# Reading a Binder Interface on 4-Amino-4-deoxychorismate Lyase

The target is 4-amino-4-deoxychorismate lyase from Deferribacterales, possibly one domain of it; this enzyme family helps make the folate precursor 4-aminobenzoate. The binder is an 80-residue miniprotein.

Target sequence: MCLLIETIKLQNGIFHNLDYHNERLNNSRKNIFKKSEPLDLYSYLREFDYPKKGLFKVRVEYAENFKNTSFVSYTPVTITSLKVVINNNISYYYKYADRKCFQNIITGKNEEAIIIKNGFVTDCTYANLAFSDGKSWFTPNTYLLNGTKRQLYIDRGEIIPVEMRVKDIFHFKKVSLINSMLDLKEVCISTENIRK

Starting binder sequence: MRRREAEMYLHLPYYDPDTDEEQDLNVEADIYDDGEIDVQVIDGLSPDDSEPVDDVSDELLDALRRIVADNLDDLLRDDY

The target's site combines strand edges, greasy and aromatic side chains (F48, F56, F71, Y92, Y126) and many positive charges (K53, K57, R59, K67, K95, R99). The starting binder lays its first strand, residues 7 to 11, along target residues 69 to 73. A loop around L45 meets target D49, and the last helix leads into a C-terminal tail that ends with Y80 among Y92, D123 and Y126 of the target. Both the structures and the binding outcomes here are computed from modeled complexes, not measured. Each variant is compared with the incumbent, the best design so far.

## The loop facing target D49

The first variant carries S46→N, in the binder's loop. Think of S46→N as an upgrade to predicted binding. S46 pairs backbone to backbone with target D49 and touches that residue. N46 keeps both contacts and reaches Y50 and P51 as well. The likely benefit is size: a larger, still polar side chain covers more of the target. N46 joins the incumbent.

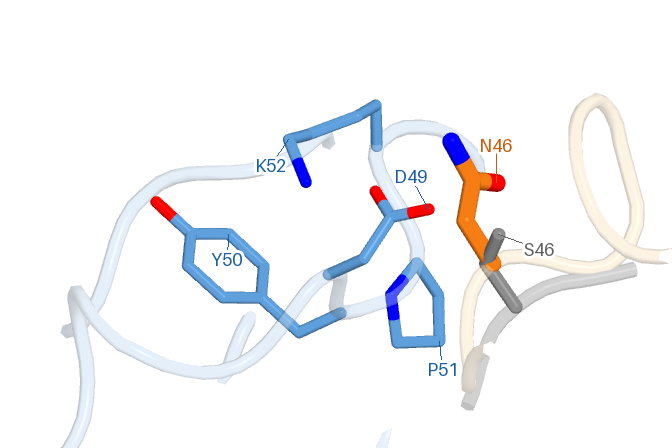
S46→N beside target residues D49, Y50, P51 and K52, with the old side chain gray, the new one orange and the target blue. Throughout, dashed lines are the polar contacts of just the one model drawn; the discussion ignores those that don't recur across predictions.

Next door is L45→I. When it is introduced into the incumbent, predicted binding declines sharply. L45 packs against F48 and F71 and pairs its backbone with target D49; I45 keeps only F71. Isoleucine is just as greasy as leucine, so the difference probably lies in its shape, branched closer to the backbone. The incumbent keeps L45.

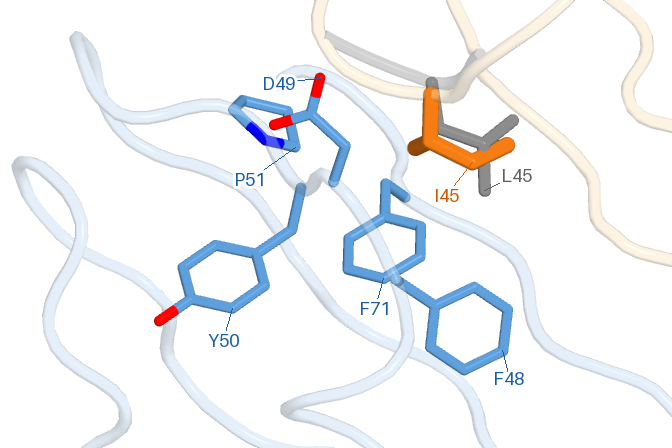
L45→I beside target residues F48, D49, Y50, P51 and F71.

## The first strand

This variant has two replacements on the strand, E7→S and Y9→V. Together they are predicted to compromise affinity for the target severely. Both positions keep their backbone pairing, with S73 and F71 respectively. But S7 loses E7's packing on S73, and V9 loses Y9's packing on F56. Losing an aromatic partner for F56 is a plausible cost, though the pair cannot be split into separate shares. Neither is carried forward.

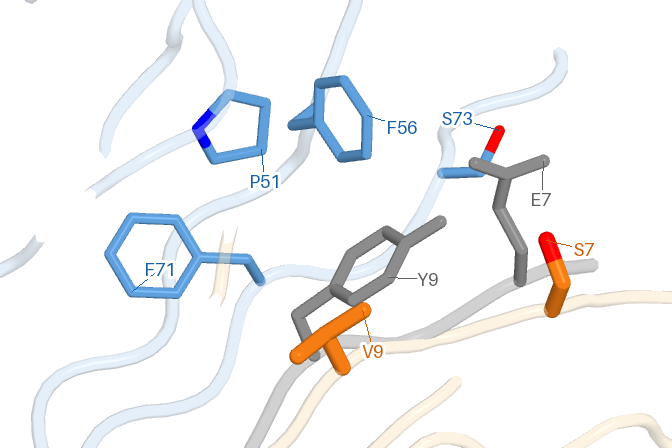
E7→S and Y9→V beside target residues P51, F56, F71 and S73.

Further along the strand comes H11→F. It is predicted to render the binder neither more nor less potent at binding the target. H11 packs on F48 and pairs its backbone with T69, and F11 does the same. One flat ring seems to serve as well as the other here. The incumbent retains H11.

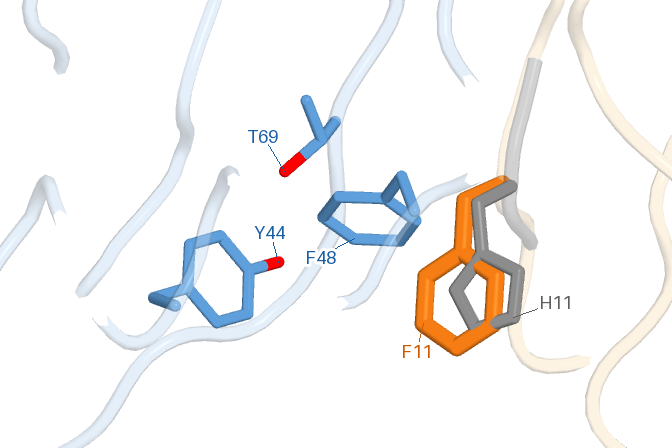
H11→F beside target residues Y44, F48 and T69.

## Strand and last helix

The next variant joins Y9→V on the strand to D74→Q on the last helix. Provided both are present, the binder's hold on the target is predicted to loosen greatly. V9 again gives up the packing on F56. D74 sits near K57 and R59 with little contact, while the side chain of Q74 bonds to the backbone of A97. That new bond doesn't make up for the losses, which include N46's contacts with target D49. Removing a negative charge near two positive ones may also hurt, but the two effects can't be separated. The incumbent is unchanged.

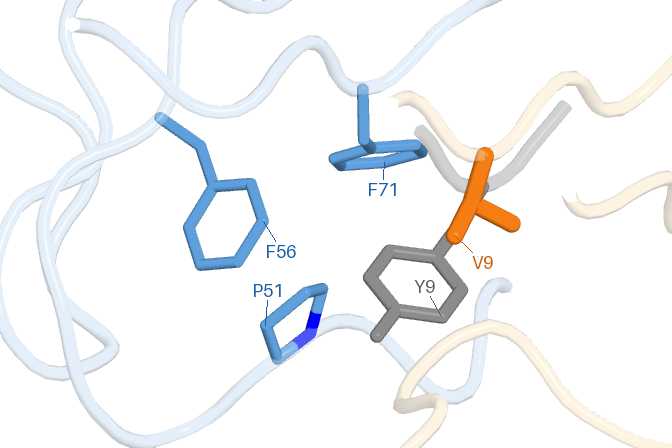
Y9→V beside target residues P51, F56 and F71.

Back on the strand, consider H11→K. The takeaway is that predicted binding deteriorates. K11 still touches F48 but loses the backbone pairing with T69, and the binder's D79 loses a salt bridge with R99. Unlike histidine or phenylalanine, lysine has no ring to set against F48, which may be why it fares worse. H11 stays.

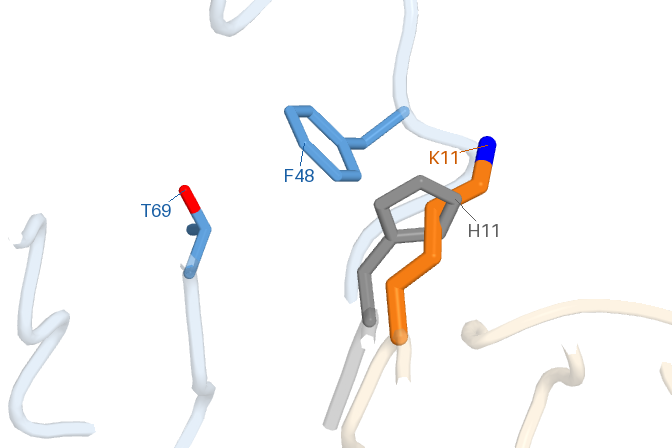
H11→K beside target residues F48 and T69.

On the helix, the replacement is L76→E. Think of it as a large downgrade to predicted binding. L76 only grazes K57 and V72, and E76 only grazes K57 and Y126. The neighboring R77 loses its backbone hydrogen bond to K57. Charge alone would suggest that a glutamate suits K57, so these contacts explain the result only in part. L76 is kept.

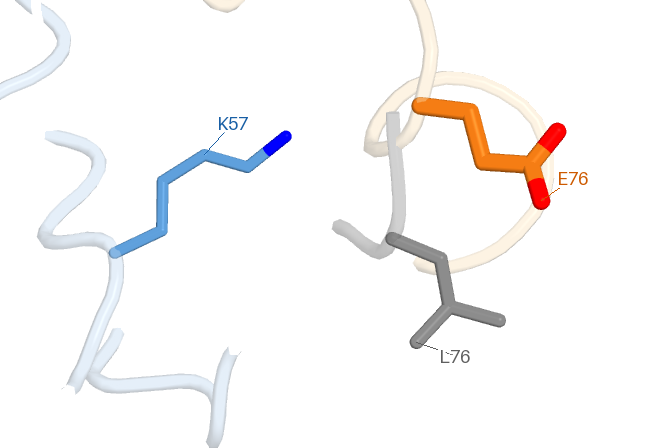
L76→E beside target K57, with the old binder laid onto the new pose.

## From the loop to the C-terminal tail

A two-part variant pairs L45→F in the loop with R77→Y near the tail. When these are introduced into the incumbent, predicted binding declines sharply. F45 packs on F48, D49 and F71 of the target but loses the backbone pairing with D49, while N46 drops Y50 and P51. Y77 keeps its backbone bond to K57 and sheds R77's packing on R99, along with its awkward closeness to R59 and R99. The bulkier ring may disturb the loop, but the blame can't be divided. Neither replacement is kept.

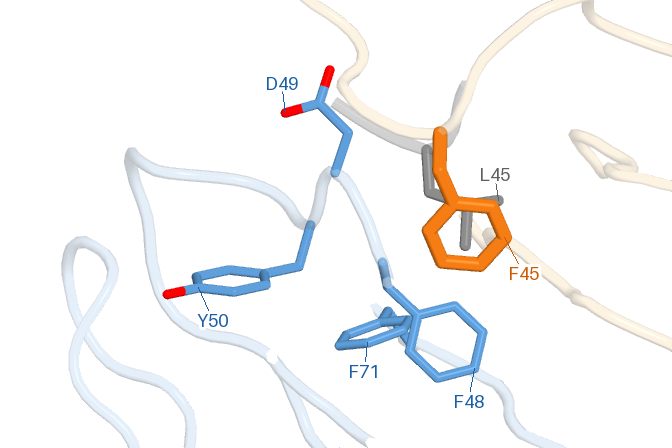
L45→F beside target residues F48, D49, Y50 and F71.

Another pair combines L10→H on the strand with Y80→F at the last residue. This double mutation is predicted to boost affinity for the target. L10 packs on S70; H10 does too and adds a hydrogen bond, a natural fit between two polar side chains. F80 remains among Y92, D123 and Y126 but gives up Y80's hydrogen bond to D123 and its backbone bond to R24. The gain belongs to the pair for now. Both H10 and F80 enter the incumbent.

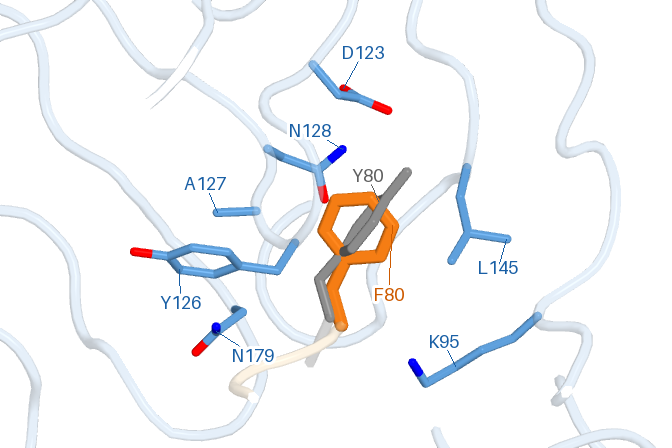
Y80→F beside target residues K95, D123, Y126, A127, N128, L145 and N179.

Now N46→I in the loop is combined with D79→F in the tail. Together they are predicted to render the binder far less potent at binding the target. N46 had touched D49, Y50 and P51; D79 had bonded to T7 and formed a salt bridge with K95. The model places neither new side chain reliably, so no new contacts can be read. Replacing an acid near K95 with a neutral ring is a plausible loss, but not an isolated one. N46 and D79 remain.

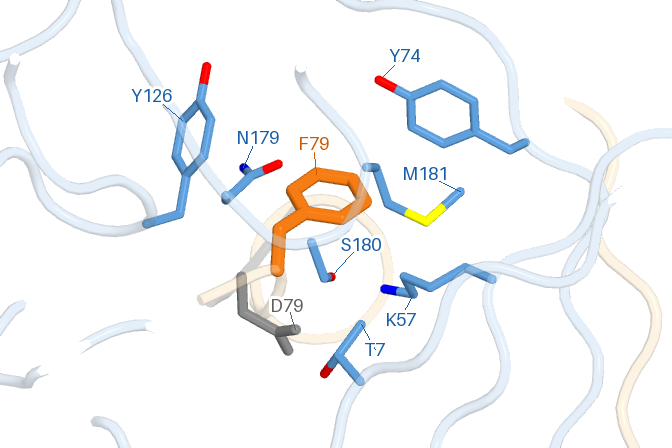
D79→F beside target residues T7, K57, Y74, Y126, N179, S180 and M181.

F80→Y then restores the starting residue while H10 stays in place. Provided it is present, the binder's hold on the target is predicted to stay the same. Y80 regains the hydrogen bond to D123 and the backbone bond to R24, yet neither shifts the outcome. The shared aromatic ring probably matters more than the hydroxyl. This also hints that H10 supplied much of the earlier pair's gain, though H10 is never tested alone. The incumbent keeps F80.

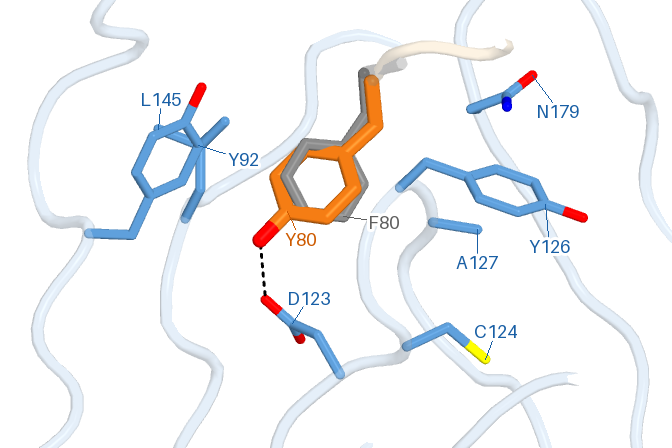
F80→Y beside target residues Y92, D123, C124, Y126, A127, L145 and N179.

## The far end of the strand, and the loop

At the strand's far end, the replacement is P13→Q. The takeaway is that predicted binding improves. P13 makes little contact with K67 and N68. Q13 packs on K67, its side chain bonds to the backbone of F66, and its own backbone bonds to N68. Polar glutamine can form hydrogen bonds that proline's side chain cannot. Q13 joins the incumbent.

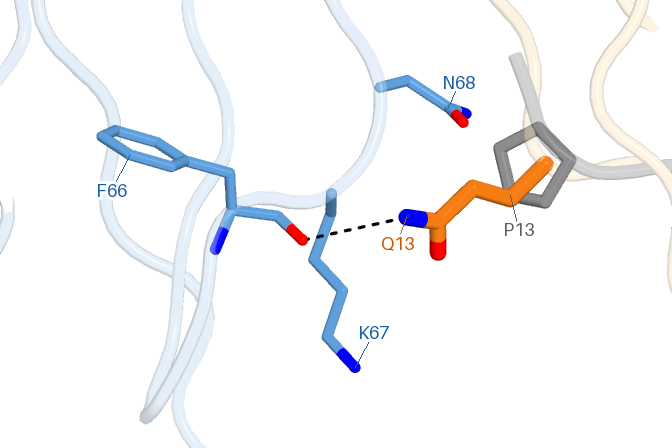
P13→Q beside target residues F66, K67 and N68.

The loop returns with L45→Y. Think of it as a large downgrade to predicted binding. Y45 touches F48 and D49 but loses F71 and the backbone pairing with D49, and N46 again loses Y50 and P51. Isoleucine, phenylalanine and tyrosine all lose that D49 pairing, which may be what they have in common. L45 stays.

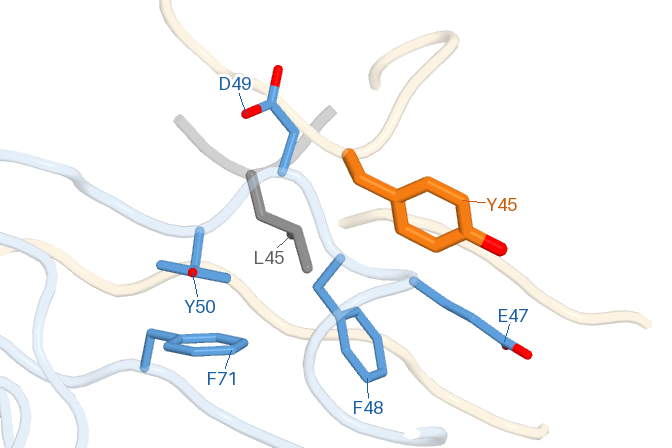
L45→Y beside target residues E47, F48, D49, Y50 and F71.

Beside Q13 on the strand lies L12→Q. When it is introduced into the incumbent, predicted binding declines. L12 packs on N68, whereas Q12 hydrogen-bonds to it. E7 also loses its packing on F56. The new polar bond evidently doesn't repay what is lost, and the contacts don't say why. L12 is retained.

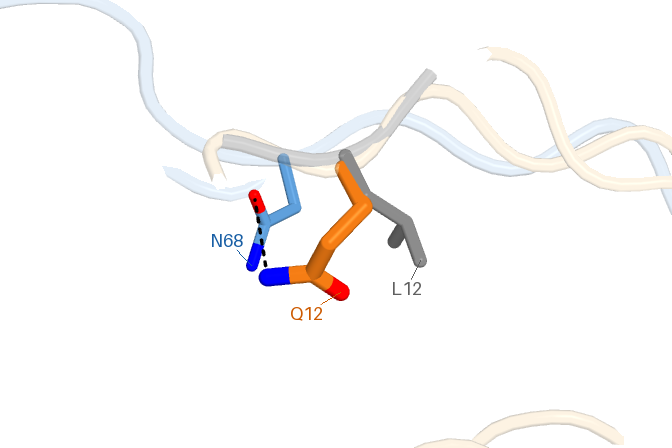
L12→Q beside target residue N68.

## Helix, tail and loop

One variant sets L75→E on the helix alongside F80→Y in the tail. The double mutation is predicted to compromise affinity for the target. E75 gains a salt bridge with R59 and a hydrogen bond to S70, but sits close to the like-charged E61. H10 loses its bond to S70. Since F80→Y was neutral alone, before Q13 arrived, suspicion falls on E75, without proof. Both old residues stay.

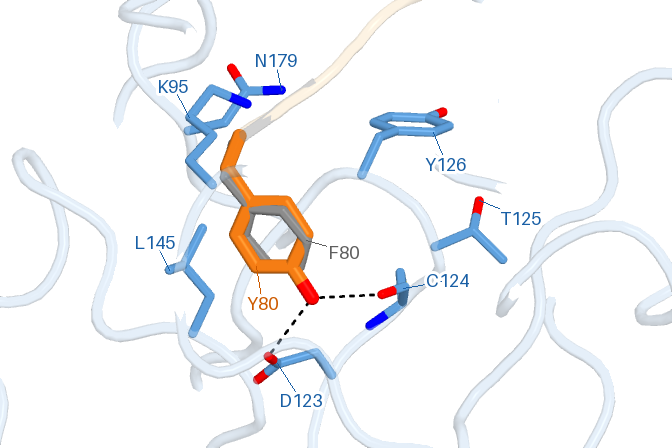
F80→Y beside target residues K95, D123, C124, T125, Y126, L145 and N179.

The last variant combines N46→L and S50→H, both in the loop. Together they are predicted to render the binder far less potent at binding the target. L46 keeps its contacts with target D49 but loses Y50 and P51. H50 finds no steady partner, and S50 had hardly any. A greasy side chain may suit this polar spot poorly, though the two replacements aren't separated. The incumbent stands.

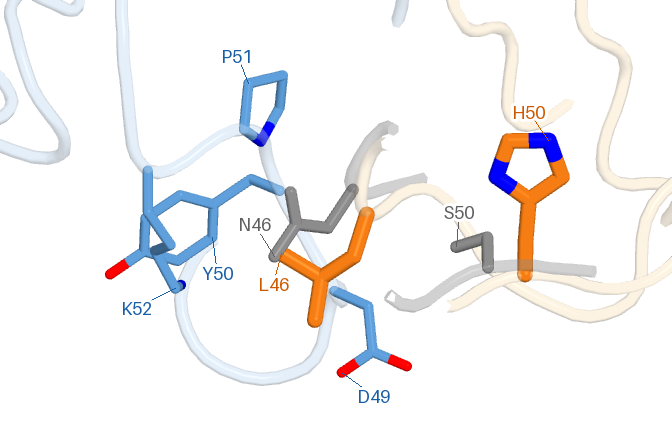
N46→L and S50→H beside target residues D49, Y50, P51 and K52.

## What this target wants from a binder

The best design overall is the starting binder with L10→H, P13→Q, S46→N and Y80→F, and its predicted binding is far better than the start's.

Final binder sequence: MRRREAEMYHHLQYYDPDTDEEQDLNVEADIYDDGEIDVQVIDGLNPDDSEPVDDVSDELLDALRRIVADNLDDLLRDDF

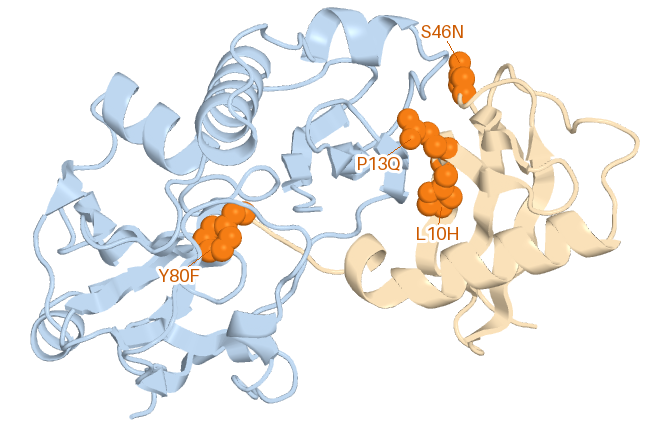
The whole final complex, with the target pale blue, the binder pale orange, and H10, Q13, N46 and F80 as orange spheres.

The predictions favor a first strand that pairs with target residues 69 to 73 and carries the right side chains. Position 9 appears to want tyrosine against F56, since both variants with valine fare far worse, though each has a second change. Position 11 accepts histidine or phenylalanine against F48, but not lysine. Histidine at 10 and glutamine at 13 suit the polar stretch from F66 to S70, with some doubt over histidine's share. Leucine at 12 is better left alone.

In the loop, leucine at 45 is the firmest requirement: isoleucine and tyrosine each fail alone, and phenylalanine fails in company. Position 46 favors asparagine, and both greasy substitutes fare far worse, though never alone.

On the helix, keep leucine at 76 and probably at 75. In the tail, position 80 needs an aromatic ring, with or without a hydroxyl, and an acid at 79 suits K95. Above all, the predictions warn against assuming that one new bond will repay lost packing or backbone pairing.